Engineer: The target is an archaeal MOSC domain-containing protein: MKDMQGSIVGLFASPTGGVPKRFVEHLQVTFNGCIGDRQNDRKHHGGPSRAVCLLTSDVLEELRAEGHPIEGGTTGENMLIAGIPRTLLDVGAVIKTKDVTLRITSDAPPCKTIKASFVDGRFKSLSHKREAQTTRWYAEVLKEGTLHTNEAIHIEPIN

The starting antibody Fv, numbered sequentially along each chain, is: VH: QVQLQQPGAELVKPGTSMKLSCKASGYFFLLFAMHWVKQRPGQGLEWIGMIIPTSDKTKYNENFKSKATLTVDKSSSTAYMQFSSLTSEDSAVYYCVRFASIVFGPPYHHDYWGQGTTLTVSS VL: DIVLTQSPASLAVSLGQRATISCRASESLEQNGRNSLHWYQQKPGQPPKLLIFRASNRQSGIPVRFSGSGSRTDFTLTINPVEADDVATYYCHQDFRYPLTFGSGTKLEIK

The predicted pose of the binder on its target:
Amino acid sequence: MKDMQGSIVGLFASPTGGVPKRFVEHLQVTFNGCIGDRQNDRKHHGGPSRAVCLLTSDVLEELRAEGHPIEGGTTGENMLIAGIPRTLLDVGAVIKTKDVTLRITSDAPPCKTIKASFVDGRFKSLSHKREAQTTRWYAEVLKEGTLHTNEAIHIEPIN
Amino acid sequence: QVQLQQPGAELVKPGTSMKLSCKASGYFFLLFAMHWVKQRPGQGLEWIGMIIPTSDKTKYNENFKSKATLTVDKSSSTAYMQFSSLTSEDSAVYYCVRFASIVFGPPYHHDYWGQGTTLTVSS
Amino acid sequence: DIVLTQSPASLAVSLGQRATISCRASESLEQNGRNSLHWYQQKPGQPPKLLIFRASNRQSGIPVRFSGSGSRTDFTLTINPVEADDVATYYCHQDFRYPLTFGSGTKLEIK
Repeated sequence: MKDMQGSIVGLFASPTGGVPKRFVEHLQVTFNGCIGDRQNDRKHHGGPSRAVCLLTSDVLEELRAEGHPIEGGTTGENMLIAGIPRTLLDVGAVIKTKDVTLRITSDAPPCKTIKASFVDGRFKSLSHKREAQTTRWYAEVLKEGTLHTNEAIHIEPIN
Repeated sequence: QVQLQQPGAELVKPGTSMKLSCKASGYFFLLFAMHWVKQRPGQGLEWIGMIIPTSDKTKYNENFKSKATLTVDKSSSTAYMQFSSLTSEDSAVYYCVRFASIVFGPPYHHDYWGQGTTLTVSS
Repeated sequence: DIVLTQSPASLAVSLGQRATISCRASESLEQNGRNSLHWYQQKPGQPPKLLIFRASNRQSGIPVRFSGSGSRTDFTLTINPVEADDVATYYCHQDFRYPLTFGSGTKLEIK
């Protein structure tokens, strides 16, 4: 599975909640969420099944090419990864680093908090429902640890 | 060490098609969009377009949509720009560029430019 | 398209003095307190080299005598003191929105 390798190109957290999340060089990840990151609606946007929000960089680049004024962290993601086809990400996929293991639990539907990052507030452009894999993902943590920017990741997709 | 290797010069006749290459090394080719920039002698810089290697999706400057086609070969980490029907107005230096990305965090705020290909279209 | 207007087109400065180059954008380049305006140096026969990113952040390895300032639509590159190695053309560049654009350039010479 060596062809399933990518890299962490951004890590983001917001201690006060909301967007944009600020770049951090490393991010400590627990079963209940990211240290230094506050989720505004912990009943619907946090908890063990939604501990980490992740996105692929190619989705952001494509949304920028459509004219949306977005950058890393402005869609509320904690973890931005690159070098992996987005088609490898779906519910059940496992993402591993040296210290951390994540499993995707659901897509992360767009919400009004990211509206300012889109042309005319069209934040639903970031939706799995609208175009497959053009979405953020929620993941649960299987192994706690620290994520590092520039770190290699390995994806174990669903068979 | 990141490198973008381009041929130094190309001499072609008007009306022909041509494909310029840009071979990347020293980084994972799929991590970054590849951009192309034109510079006519003694003039400024013009962005041509970009390609996202993981999806093959492109964005073009409207001025170049009918002139240039961007592609990648993932297996050789090579980006290509193909011209349709060259004219003397296409004589310029062409750079492939891995721009610093504002989509990524600050560690990725480094640019890498090829040395440029000087294209001369004989009139 | 976002137009970047640089001034002056050329500038002659004595060694040791201050050089100031302006870039004005046709629309704001600011998002979330950050400005997507960058400065490049280009010497003859070479590709452009990134000096300043996001208006005011000096790229690794760039001497402290280069600094950037400004926000939204008005930006300035300052070289102080000017050294002989600074003879080049300077461009501002925006990646706030596609298509990506560059200023027309400012040629710096030594008196």

Analyst: All the structures and binding outcomes we discuss are computed rather than measured.

Engineer: What happens with heavy-chain Ser55Ala/Ser101Gly/Ile102Thr?

Analyst: Ser55 and Ser101 hydrogen-bond to target Glu62 and Glu61 respectively, while Ile102 rests against target Arg64 and Glu71. The mutant comes out behind the starting design in the prediction, with no reliable pose. Lost hydrogen bonds or packing may contribute, but the swaps cannot be separated.

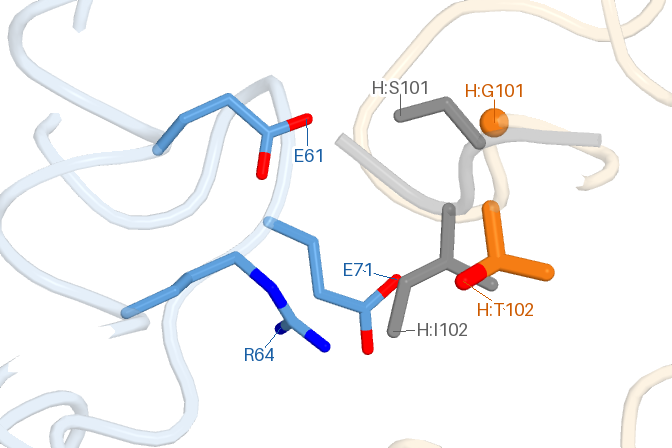
Heavy-chain Ser101Gly/Ile102Thr near target Glu61, Arg64 and Glu71, with old side chains gray, new ones orange and target residues blue. Throughout, dashed lines are the polar contacts of just the one model drawn; the description keeps to bonds found in a majority of the models.

Engineer: And heavy-chain Ile52Pro?

Analyst: Ile52, in CDR-H2, lies against target Glu61 and Glu62. The prediction puts this mutant behind, and its placement is uncertain. Proline may distort the loop as well as remove isoleucine's packing.

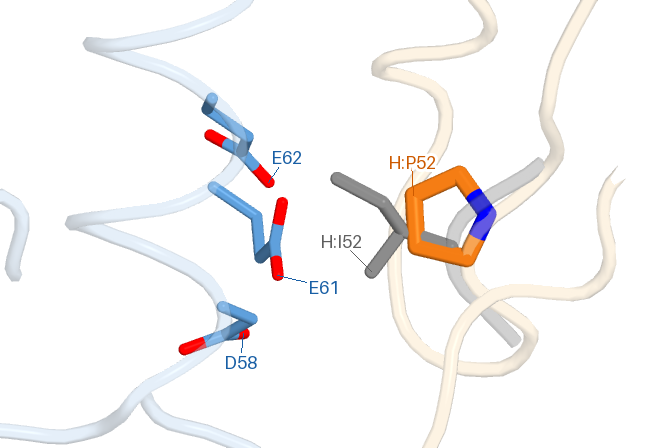
Heavy-chain Ile52Pro beside target Asp58, Glu61 and Glu62.

Engineer: What about heavy-chain Tyr108Ser?

Analyst: This CDR-H3 tyrosine touches target Val9, Thr149 and Asn150, and hydrogen-bonds to Asn150 and the Ile8 backbone. Serine comes out behind. No dependable pose emerges, but it is probably too short to cover the same surface.

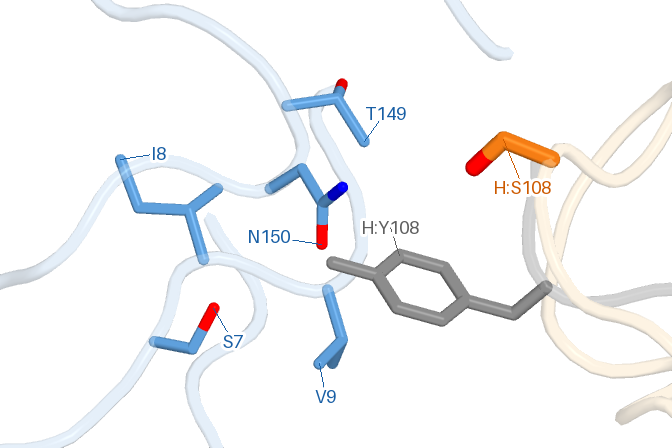
Heavy-chain Tyr108Ser with target Ile8, Val9, Thr149 and Asn150.

Engineer: How does heavy-chain Leu31Val fare?

Analyst: Leu31, in CDR-H1, contacts target Ser7 and Ala82. The mutant comes out far ahead in the prediction and becomes the baseline. Valine keeps the Ala82 contact, and the backbone of light-chain Phe96 gains a hydrogen bond to target Arg64, though some CDR-H3 contacts go. A shorter side chain may let the antibody seat better, but the contacts hardly explain so large a gain.

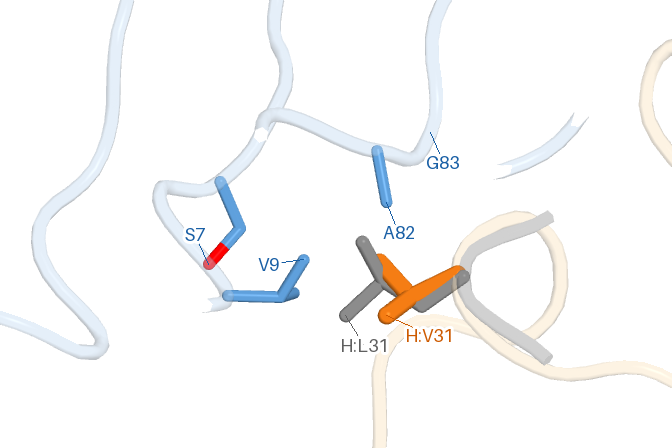
Heavy-chain Leu31Val near target Ser7, Val9, Ala82 and Gly83.

Engineer: What of heavy-chain Leu30Ile/Ser55Pro/Phe104His with light-chain Arg97Tyr?

Analyst: Heavy-chain Leu30 touches target Gly83, Ser55 bonds to target Glu62, and Phe104 sits against target Val9 and Ser57. Light-chain Arg97 only grazes target Arg64 and Gly67. This mutant falls far behind the baseline and cannot be placed reliably. Proline removes a hydroxyl and histidine makes a hydrophobic contact more polar, so either could contribute.

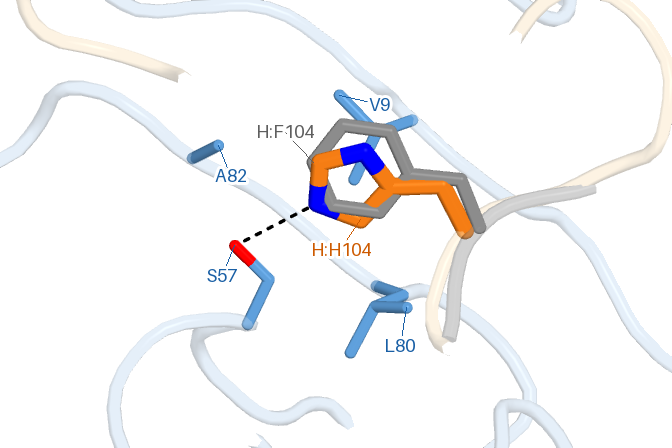
Heavy-chain Phe104His with target Val9, Ser57, Leu80 and Ala82.

Engineer: And heavy-chain Phe104Gln alone, replacing that ring against target Val9 and Ser57?

Analyst: It comes out behind in the prediction. The pose shifts, with glutamine touching target Phe23 and hydrogen-bonding to Asn150. Neighbouring heavy-chain Val103 loses target Leu60, Glu61 and its backbone bond to Gly72. A large aromatic ring probably seats this loop better than a flexible amide does.

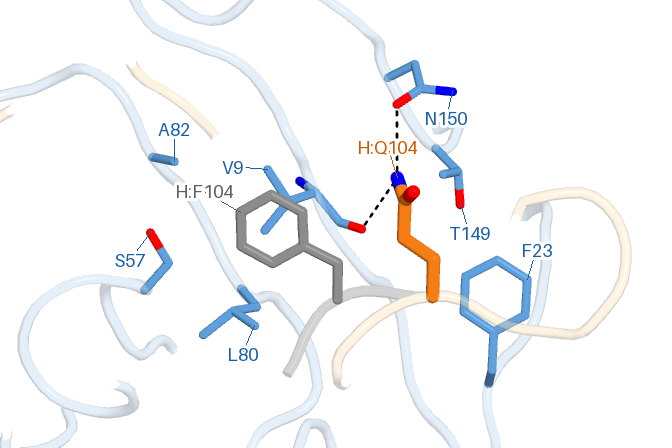
Heavy-chain Phe104Gln among target Val9, Phe23, Ser57 and Asn150.

Engineer: What does heavy-chain Ala100Pro do?

Analyst: Ala100, in CDR-H3, has no consistent contact with the target. The mutant comes out ahead and is the new baseline. Proline makes no lasting contact either, but heavy-chain Val103 reaches target Ile70, heavy-chain Tyr108 regains its bond to the target's Ile8 backbone, and light-chain Gln31 meets target Glu71. Proline may hold the loop in a useful shape.

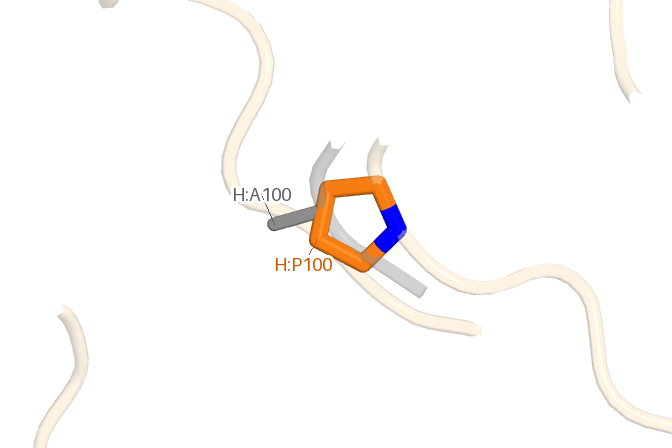
Heavy-chain Ala100Pro, with no target residue near enough to draw.

Engineer: How about heavy-chain Ile102Lys with light-chain Gln31Phe/Asn32Tyr/Ser56Thr?

Analyst: Ile102 touches target Arg64. In CDR-L1, Gln31 contacts target Glu71 and bonds to the Pro69 backbone, while Asn32 touches target Pro20. Ser56 has no regular target partner. The prediction places the mutant ahead, so all four swaps join the baseline.

Lys102 forms a salt bridge with target Glu71 and takes over the backbone bond to Gly72 from heavy-chain Val103. Phe31 spreads across target Glu71, Thr74, Ala116 and Ser117, and Tyr32 covers target Pro20 and Thr74. Charge pairing and broader aromatic packing plausibly help, though no swap is isolated.

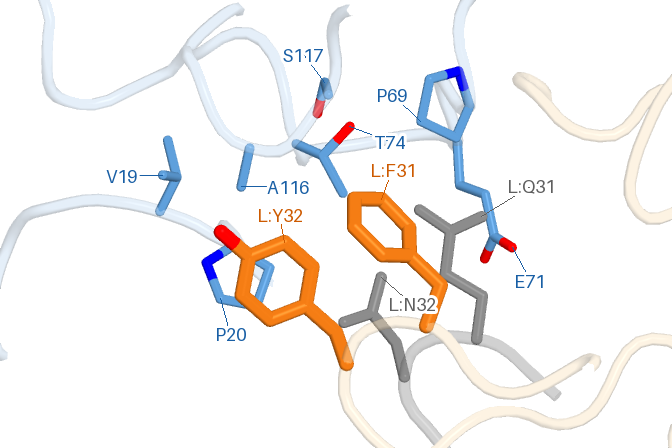
Light-chain Gln31Phe/Asn32Tyr with target Pro20, Pro69, Glu71, Thr74, Ala116 and Ser117.

Engineer: And heavy-chain Pro106Gly?

Analyst: Pro106, in CDR-H3, leans on target Phe23. The mutant comes out about level, so the baseline keeps proline. Glycine only brushes Phe23, while heavy-chain Val103 trades target Leu60 for Phe12. Gains and losses around the interface may cancel.

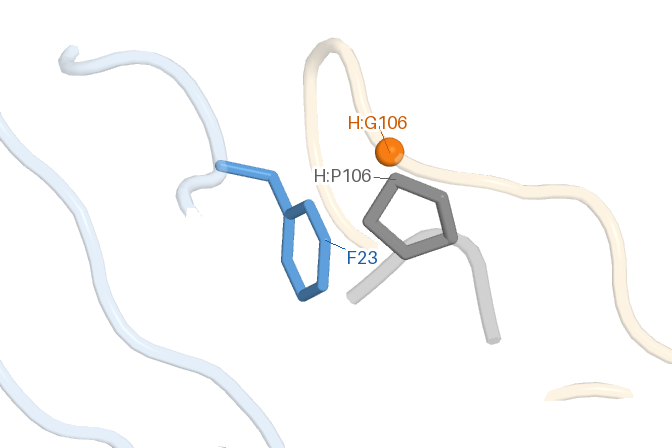
Heavy-chain Pro106Gly beside target Phe23.

Engineer: What happens with heavy-chain Ile52Ser/Lys59Phe and light-chain Tyr32Lys/Arg34Leu?

Analyst: Ile52 contacts target Glu61 and Glu62, and Lys59 touches target Ala65 and bonds to its backbone. Tyr32 covers target Pro20 and Thr74, and Arg34 forms a salt bridge with target Glu71. This combination comes out behind.

Ser52 just skims target Asp58, Phe59 touches target Ala65 without the hydrogen bond, Lys32 keeps only target Pro20, and Leu34 has no stable partner. The interface thins in several places, which probably matters, but no single loss can be blamed.

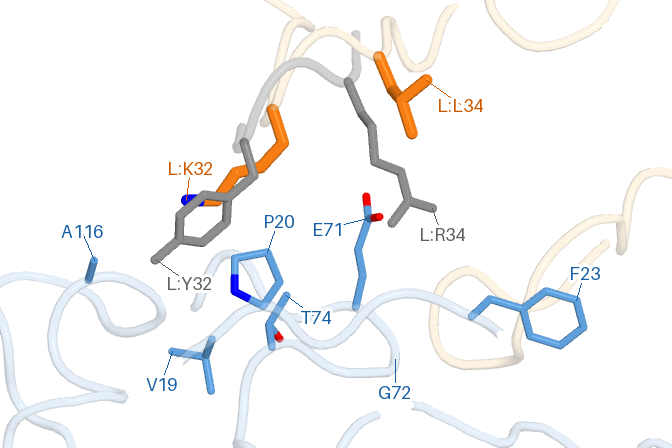
Light-chain Tyr32Lys/Arg34Leu near target Pro20, Glu71 and Thr74.

Engineer: And heavy-chain Ser55Thr/Gly105Ile/Tyr108Phe?

Analyst: Ser55 bonds to target Glu62, and Gly105 pairs backbone to backbone with target Val9. Tyr108 rests on target Val9 and Asn150, bonding to Asn150 and the Ile8 backbone. In the prediction, the mutant lands behind. Thr55 keeps its bond, Ile105 exchanges its backbone bond for contact with target Glu71, and Phe108 packs without hydrogen bonding. The lost CDR-H3 bonds are a plausible cause.

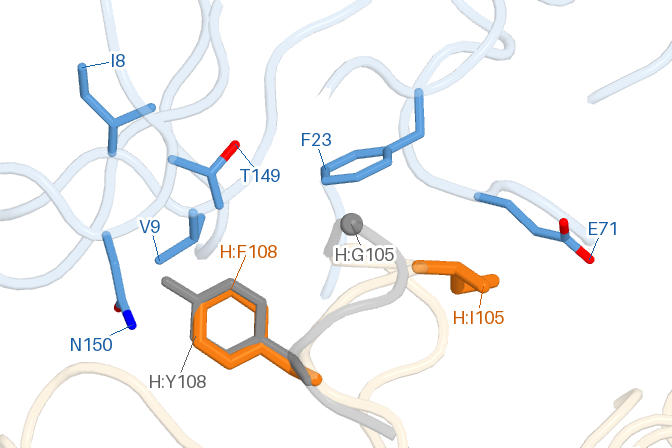
Heavy-chain Gly105Ile/Tyr108Phe with target Ile8, Val9, Glu71, Thr149 and Asn150.

Engineer: What about heavy-chain Gly105Pro with light-chain Arg34Gly/Tyr98Trp?

Analyst: Gly105 has that bond to target Val9, Arg34 pairs with target Glu71, and Tyr98, in CDR-L3, lies on target Arg64 and Ala65. The mutant comes out far behind. Pro105 touches target Val9, Gly10, Phe12 and Phe23, but the backbone bond is gone. Gly34 loses contact, while Trp98 keeps its packing and bonds to the target's Arg64 backbone. Proline lacks both glycine's flexibility and its backbone NH, which may outweigh the added contacts, although the other swaps could share the blame.

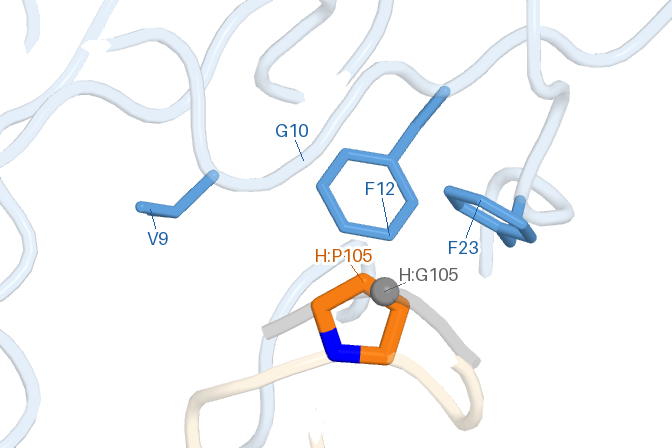
Heavy-chain Gly105Pro near target Val9, Gly10, Phe12 and Phe23.

Engineer: How does heavy-chain Leu30Phe/Val31Pro/Ser55Thr do?

Analyst: The old residues meet target Gly83, Ala82 and Glu62 respectively. The prediction leaves this mutant behind the baseline. Phe30 loses steady contact, Pro31 still touches target Ala82, and Thr55 rests on target Asp58 instead of bonding to Glu62. Extra bulk or stiffness in CDR-H1 may disturb the neighbouring CDR-H2 too.

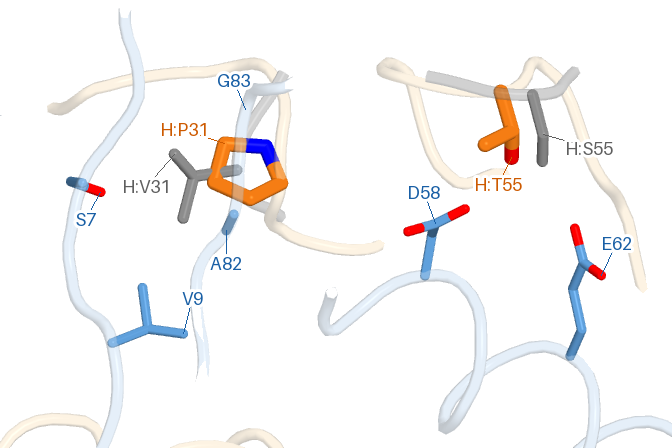
Heavy-chain Val31Pro/Ser55Thr with target Asp58, Glu62, Ala82 and Gly83.

Engineer: And heavy-chain Ser101Pro/Phe104Tyr with light-chain Arg34Gln?

Analyst: Ser101 bonds to target Glu61, Phe104 sits against target Val9 and Ser57, and Arg34 pairs with target Glu71. The mutant comes out ahead in the prediction, and all three swaps carry forward.

Pro101 now touches target Val9, while Tyr104 moves to target Pro20 and Thr74 and makes a backbone bond with Gly72. Heavy-chain Val103 leaves target Leu60 and Glu61 for Phe12. Gln34 has no persistent contact, so the old salt bridge is dispensable here. The rearranged CDR-H3 probably fits better, but the credit belongs to the set.

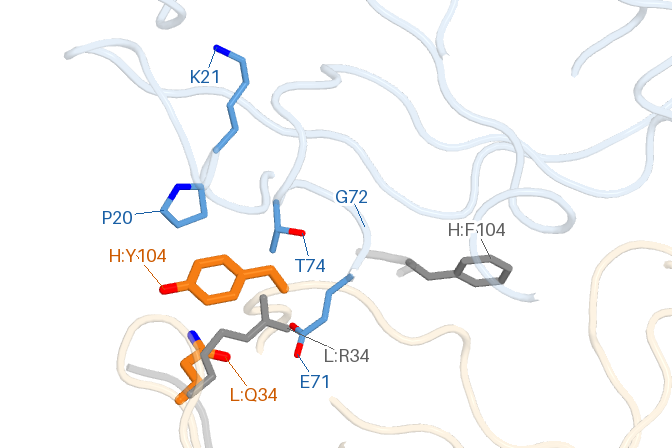
Heavy-chain Phe104Tyr and light-chain Arg34Gln near target Pro20, Glu71, Gly72 and Thr74.

Engineer: What does heavy-chain Ser55Asn change?

Analyst: Serine still hydrogen-bonds to target Glu62 in the baseline. The mutant comes out roughly even, so serine stays. Asparagine bonds to the same glutamate, which suggests that either donor serves.

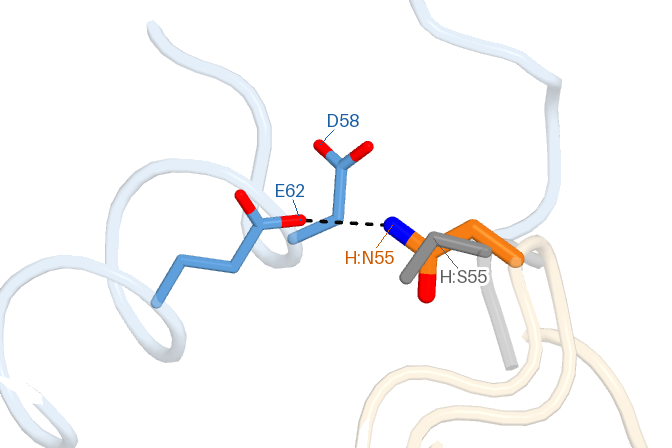
Heavy-chain Ser55Asn beside target Asp58 and Glu62.

Engineer: Which design is best overall?

Analyst: The one with heavy-chain Leu31Val/Ala100Pro/Ser101Pro/Ile102Lys/Phe104Tyr and light-chain Gln31Phe/Asn32Tyr/Arg34Gln/Ser56Thr. It comes out far ahead of the start in the prediction, with a confidently modelled interface.

Its sequence is: VH: QVQLQQPGAELVKPGTSMKLSCKASGYFFLVFAMHWVKQRPGQGLEWIGMIIPTSDKTKYNENFKSKATLTVDKSSSTAYMQFSSLTSEDSAVYYCVRFPPKVYGPPYHHDYWGQGTTLTVSS VL: DIVLTQSPASLAVSLGQRATISCRASESLEFYGQNSLHWYQQKPGQPPKLLIFRATNRQSGIPVRFSGSGSRTDFTLTINPVEADDVATYYCHQDFRYPLTFGSGTKLEIK

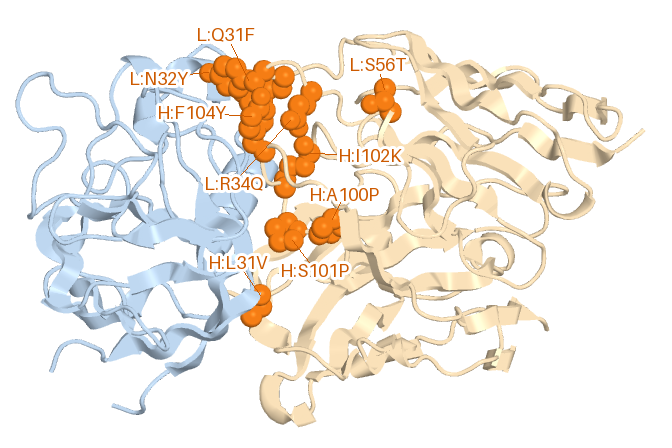
The whole final complex, with the target pale blue, the binder pale orange and side chains that differ from the start as orange spheres.

Engineer: So what does this target want from a binder?

Analyst: The predictions favor compact valine at heavy-chain 31, against target Ser7 and Ala82, and proline at heavy-chain 100, probably for loop shape. Those are the gains traced to single swaps.

In combination, they favor heavy-chain Pro101 on target Val9, heavy-chain Lys102 paired with target Glu71, and aromatic rings at heavy-chain 104 and light-chain 31 and 32, over the target patch around Pro20, Thr74 and Ala116.

Among the retained heavy-chain residues, Val103 meets target Phe12, and Pro106, Pro107 and Tyr108 gather on target Phe23. CDR-H2 faces the target's acidic Asp58, Glu61 and Glu62, offering packing from heavy-chain Ile52, a small hydrogen-bond donor at 55 and a positive charge from Lys57. Light-chain Asp95 through Tyr98 hold the region around target Arg64, partly through backbone bonds.

The predictions disfavor proline at heavy-chain 52, glutamine at 104 and serine at 108. Heavy-chain Leu30 and Gly105 also look worth keeping, although that evidence comes only from combined swaps.